Client: An isoleucine sits at the very end of my target's chain, in a loop beside an otherwise mostly helical site. The target is a DUF4404 domain-containing protein from Psychromonas, possibly just one domain of it.

Target sequence: MAIKKVKSEVEKLSAILDEDLIADKCTAGDLRQVHDQLQEAIKSGDPAKLIRDKKIAQQLIVFEETNPVVGKVIKDLILALSSMGI

Starting minibinder: SPELKAEVEKVAEEVEKLSPEVQEKWEDMQMRMIKAGFKYEPEGEAGLEKAAAEARAIFEEFKKEAPPEGGIDYDAEFEVMLKALIAMLKAN

In silico complex, binder last:
């Protein structure tokens, strides 16, 4: 089920952020903001809303392309969110 | 569209039966299709046509790299994913 996959990937992202594995502080801060939005959307029951938001979707794509620490996690997250959003 | 969502879930089930190497290539194709969609989304209806054309080109690259594996019809599975991409973009 796609929501369980979303929750799993967000948990992986939480761990990466909590371990300070992202060297660039601006990138880490931006990613923390998106992570917090994802958690809030999960709590409200509509995480697919986030992939429909172009700004958030584009931020996720940029993170996937530019940050090897989170790249696989973000890829799997985009795929899961996209499947929920149709 | 619950019907399209069910079709997409069926594609995911069929892809899970493939070797891990081919699964990864399929997922890379999906990511490239999504990126193409967002690249062209600001152009409206003309952008949908460009995204679809780019998605088809990406699929042709996938077919050159992925060996045929028994039972799966890559063309049919791709057409479901293209419909899903277009539906996702129209929802914006």
């Amino acid at each position: 089920m796609a929501i369980k996959k979303v929750k799993s990937e967000v948990e992986k992202l939480s761990a990466i952020l909590d371990e300070d594995l992202i060297a660039d502080k601006c990138t880490a801060g931006d990613l923390r903001q998106v992570h917090d939005q994802l958690q809030e959307a999960i709590k409200s029951g509509d995480p697919a809303k986030l992939i429909r938001d172009k700004k958030i979707a584009q931020q996720l794509i940029v993170f996937e392309e530019t940050n090897p620490v989170v790249g696989k996690v973000i890829k799997d997250l985009i795929l899961a969110l996209s499947s929920m959003g149709i | 569209s619950p019907e399209l969502k069910a079709e997409v879930e069926k594609v995911a089930e069929e892809v899970e039966k493939l070797s891990p190497e081919v699964q990864e290539k399929w997922e890379d194709m999906q990511m490239r299709m999504i990126k193409a969609g967002f690249k062209y989304e600001p152009e409206g209806e003309a952008g949908l046509e460009k995204a679809a054309a780019e998605a088809r080109a990406i699929f042709e690259e996938f077919k050159k790299e992925a060996p045929p594996e028994g039972g799966i019809d890559y063309d049919a599975e791709f057409e479901v994913m293209l419909k899903a991409l277009i539906a996702m973009l129209k929802a914006n």

Consultant: That residue is target I86, which binder V8 and A84 touch. The binder's second helix lies across target I61, I78 and L79 and the charged residues around them. All structures and binding outcomes here are computed estimates, not measurements.

Client: With the binder mutation A84K, is predicted binding tightened or loosened?

Consultant: Tightened, by the look of it. Alanine in the fourth helix touches only target I86. Lysine keeps that contact and hydrogen bonds to target S82 and S83, probably helped by its long stem and polar tip. Binder L4 also meets target I86. This becomes the current lead.

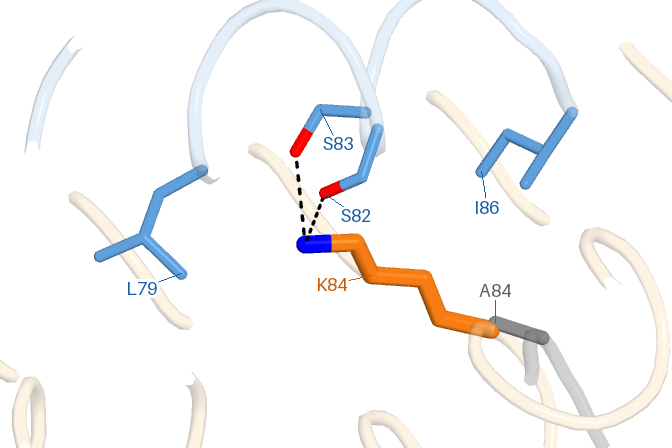
A84K, with the old side chain gray, the new one orange, and target L79, S82, S83 and I86 blue. Dashes in these pictures mark polar contacts in a single prediction; some don't hold up in repeat predictions, and the text doesn't count them.

Client: Is binding gained or reduced with Q30D?

Consultant: Greatly reduced, the predictions say. Glutamine in the second helix only grazes target L79, and the aspartate variant cannot be placed reliably. That light contact doesn't explain so large a loss.

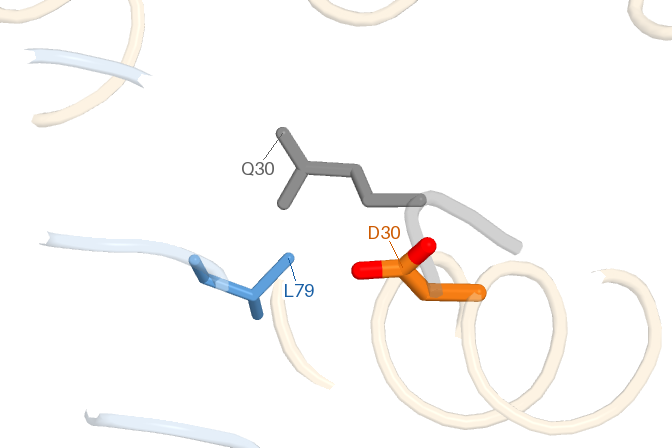
Q30D laid onto the earlier design's pose, beside target L79.

Client: Which direction does the modelled affinity move with M31L?

Consultant: Nowhere much, so methionine stays. It lies in the second helix against target E64, K75, I78 and L79. Leucine keeps all but L79, apparently supplying enough nonpolar surface to substitute.

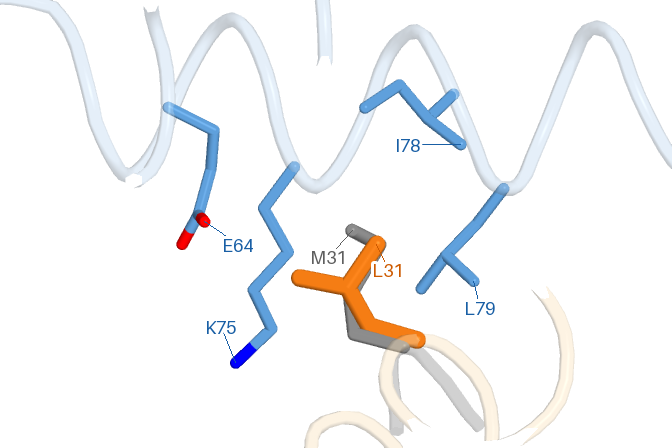
M31L among target E64, K75, I78 and L79.

Client: With K35A, is binding tightened or loosened?

Consultant: Loosened sharply, as computed. This second-helix lysine rests against target I61 and E65 and forms salt bridges with E64 and E65. Alanine has neither the reach nor the charge, which may be why no dependable binding arrangement emerges.

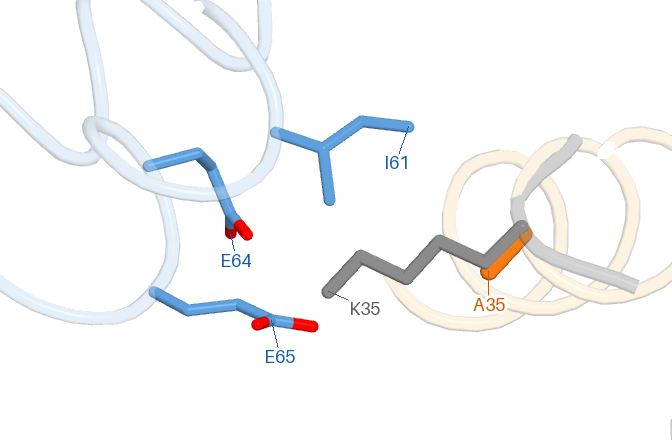
K35A laid onto the earlier design's pose, with target I61, E64 and E65.

Client: Is binding gained or reduced with V8A and I34L together?

Consultant: Reduced, in the predictions. In the first helix, valine brushes target S83 and I86, while alanine holds no lasting contact. In the second, isoleucine sits against target I78, while leucine only skims I78 and S82. Binder L4 and K5 also leave target I86, and binder K84 loses its hydrogen bond to target S82. This round can't apportion blame.

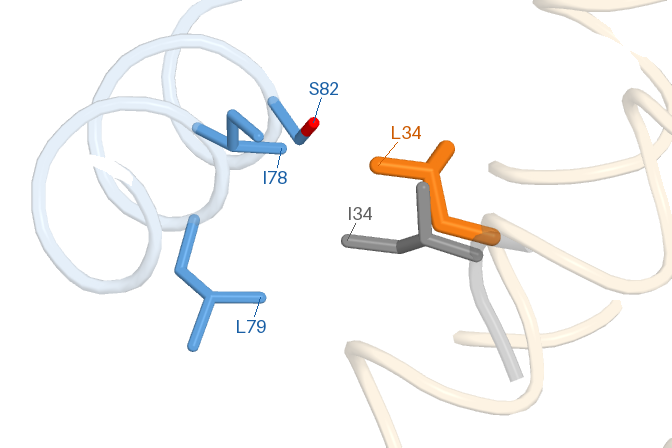
I34L near target I78, L79 and S82.

Client: Which way does affinity move with A12E?

Consultant: It's predicted to stay about level. This first-helix alanine has no regular partner, and glutamate adds a hydrogen bond to target S83. That may merely replace bonds to water, and the mutation isn't kept.

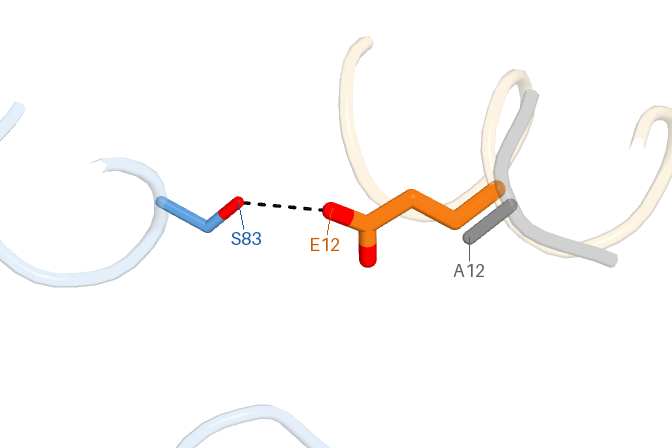
A12E beside target S83.

Client: Does I34Y tighten or loosen binding?

Consultant: It's predicted to tighten it. Where isoleucine meets only target I78, tyrosine spans I51, I61, I78 and S82. Its broad ring plausibly covers this largely nonpolar patch better. Binder F38 also gains target K54 and Q58, although binder E27 loses target L79 and binder M31 loses target E64. Y34 joins K84 in the current lead.

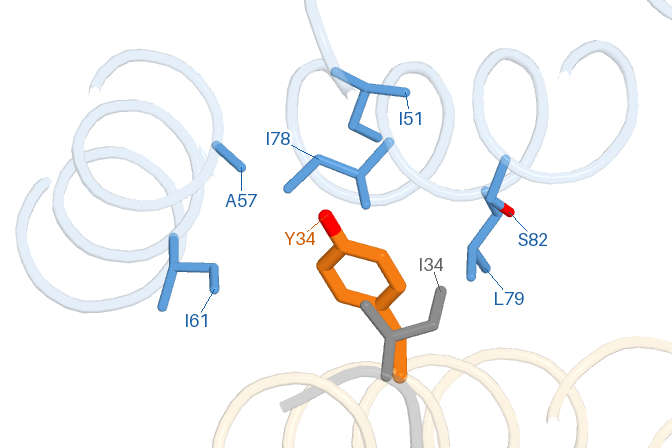
I34Y with target I51, A57, I61, I78, L79 and S82.

Client: Is binding gained or reduced with V8T?

Consultant: Much reduced, as modelled. Valine lightly contacts target S83 and I86, and threonine only S83. Binder K5 and A87 lose target I86, and binder K84 loses its hydrogen bond to target S83. The side chains are similar in size, so the lost nonpolar character probably unsettles the target's tail.

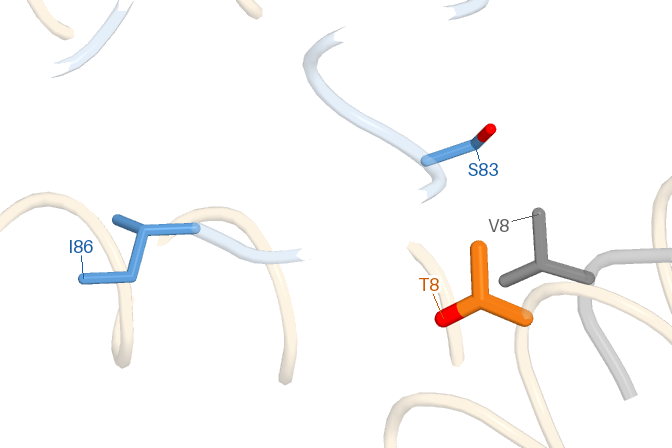
V8T near target S83 and I86.

Client: Which direction does affinity move with E27K and E41K?

Consultant: Upward, the predictions say. Both are in the second helix. Binder E27 pairs with target K72 but sits near the like-charged D76; lysine instead forms a salt bridge with D76, though near target K5. Binder E41 pairs with target K54, while K41 finds no lasting partner, and binder Y34 slips off target I51. Matching D76 may be the benefit, but neither mutation is isolated. Both enter the current lead.

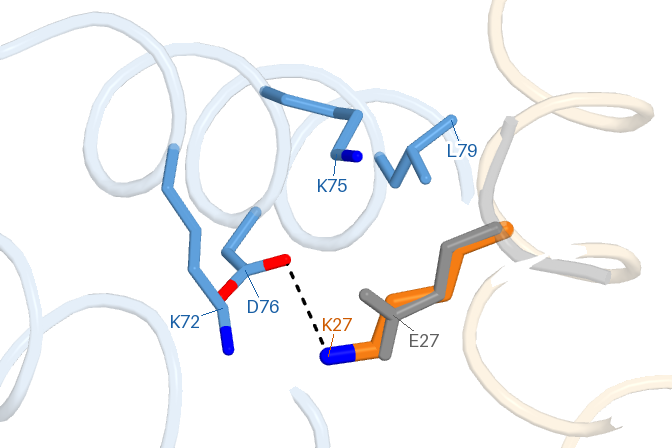
E27K with target K72, K75, D76 and L79.

Client: With M31L and Y34I, is binding tightened or loosened?

Consultant: Predicted binding is far looser. Leucine keeps methionine's contacts with target K75 and I78 and adds E64. Isoleucine keeps target I78 and S82 but loses I61. Binder S1 and K5 also release the target's tail at M84 and I86. Since M31L alone is neutral in an earlier round, losing the ring is the likelier cause.

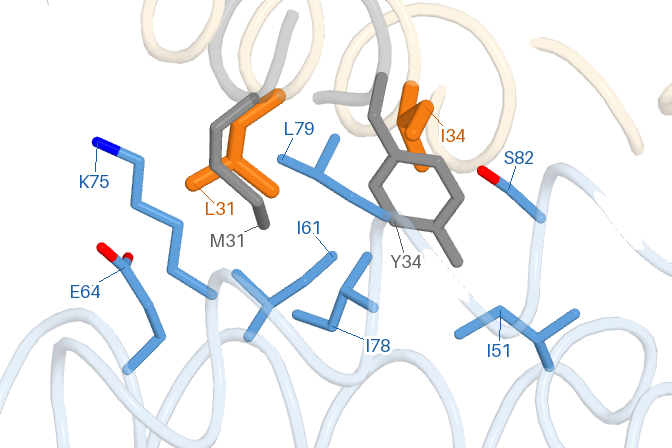
M31L and Y34I with target residues including I61, E64, K75, I78 and S82.

Client: Is binding gained or reduced with V8R?

Consultant: Heavily reduced, as computed. In the current lead, valine nestles against target I86, whereas arginine makes no stable contact. Binder S1 and L4 lose target I86, and binder K5 its hydrogen bond to target M84. A long, charged side chain seems ill suited to this nonpolar spot.

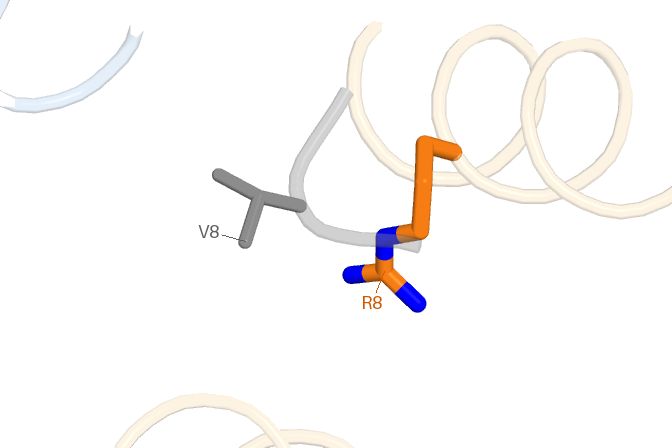
V8R with the old binder laid onto the new pose and no target residue close enough to draw.

Client: Where does the expected affinity go with Y34M?

Consultant: Steeply downward. Methionine retains tyrosine's contacts with target I78 and S82 but misses I61, and binder S1 and K5 let go of the tail. A flexible nonpolar chain apparently can't replace the ring.

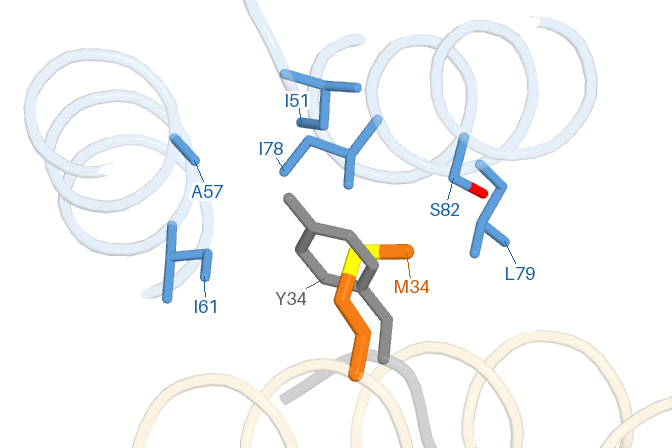
Y34M with target residues including I51, I61, I78 and S82.

Client: Do Y34E and F38N tighten or loosen binding?

Consultant: They loosen it greatly in the predictions, leaving no trustworthy placement. Binder Y34 covers target I61, I78 and S82, and binder F38, a helical turn along, covers target K54, A57, Q58 and I61. Smaller polar replacements presumably strip away that cover, though their separate effects are unknown.

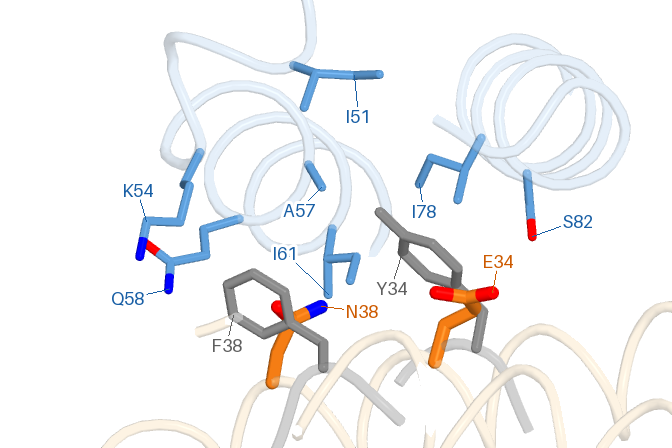
Y34E and F38N with target residues including K54, A57, Q58, I61 and I78.

Client: Is binding gained or reduced with K27I and F38R?

Consultant: Strongly reduced, as modelled. Isoleucine trades the salt bridge with target D76 for contact with K75 and L79, while arginine keeps only target A57 of phenylalanine's partners. Binder Y34 regains target I51, but binder E24 loses its salt bridge with target K72, and hydrogen bonds to the tail disappear. Either mutation could be responsible.

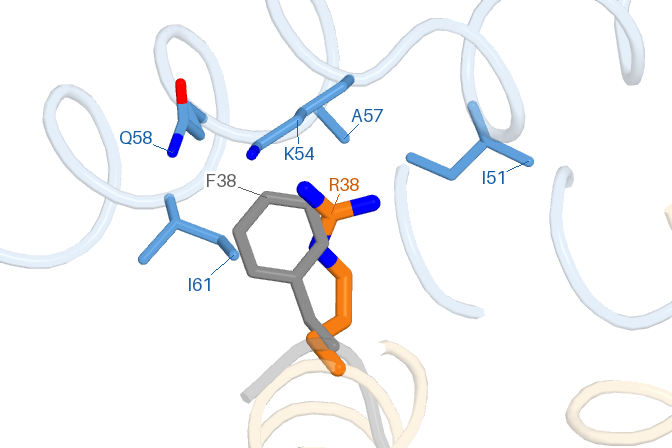
F38R with target I51, K54, A57, Q58 and I61.

Client: Which direction does affinity move with L4A and A87T?

Consultant: Far downward, by prediction. Binder L4 and A87 contact target I86 from the first and fourth helices. The new alanine scarcely reaches it, and threonine has no regular contact. Binder K5 loses the tail too, and binder K84 its hydrogen bond to target S83. The pair seems to dismantle the seat for I86.

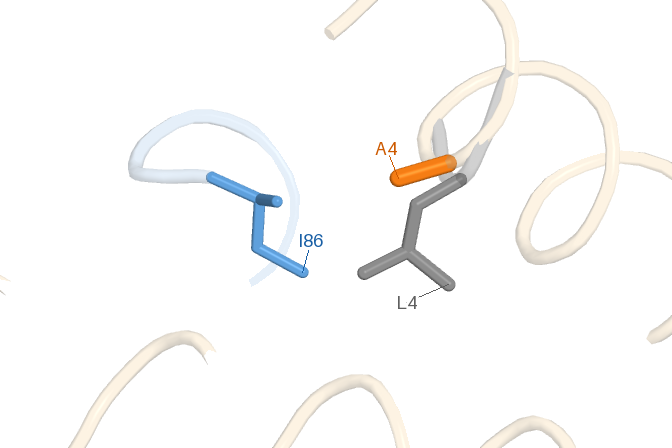
L4A beside target I86.

Client: With Y34L, is predicted binding tightened or loosened?

Consultant: Loosened a great deal. Leucine keeps target S82 but loses I61 and I78, and binder S1 and K5 lose their hydrogen bonds to the tail. Being nonpolar seems insufficient without tyrosine's reach and shape.

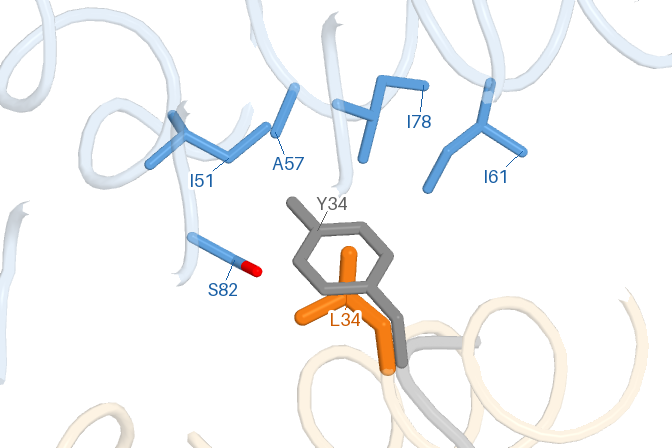
Y34L with target I51, A57, I61, I78 and S82.

Client: Which design comes out best overall?

Consultant: The one carrying A84K, I34Y, E27K and E41K. It is predicted to bind far better than the start, with a confidently modelled interface.

Its sequence: SPELKAEVEKVAEEVEKLSPEVQEKWKDMQMRMYKAGFKYKPEGEAGLEKAAAEARAIFEEFKKEAPPEGGIDYDAEFEVMLKKLIAMLKAN

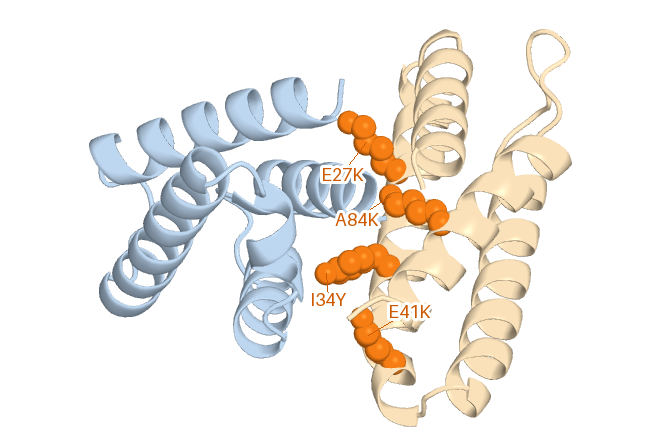
The final complex, with the target pale blue, the binder pale orange and the side chains that differ from the start as orange spheres.

Client: So what does this target want from a binder?

Consultant: The predictions favor aromatic cover from the second helix, with binder Y34 over target I61 and I78, and binder F38 over target A57 and its neighbors. Binder position 31 appears to accept methionine or leucine. Around these they favor complementary charges: binder K35 for target E64 and E65, binder E24 and D28 for target K72 and K75, and probably binder K27 for target D76.

At the tail, they favor a nonpolar seat for target I86, including binder L4, V8 and A87, with binder K84 hydrogen bonding to target S82 and S83. On the binder, they argue against threonine or arginine at 8, aspartate at 30, alanine at 35, and giving up the ring at 34, even for another hydrophobic side chain.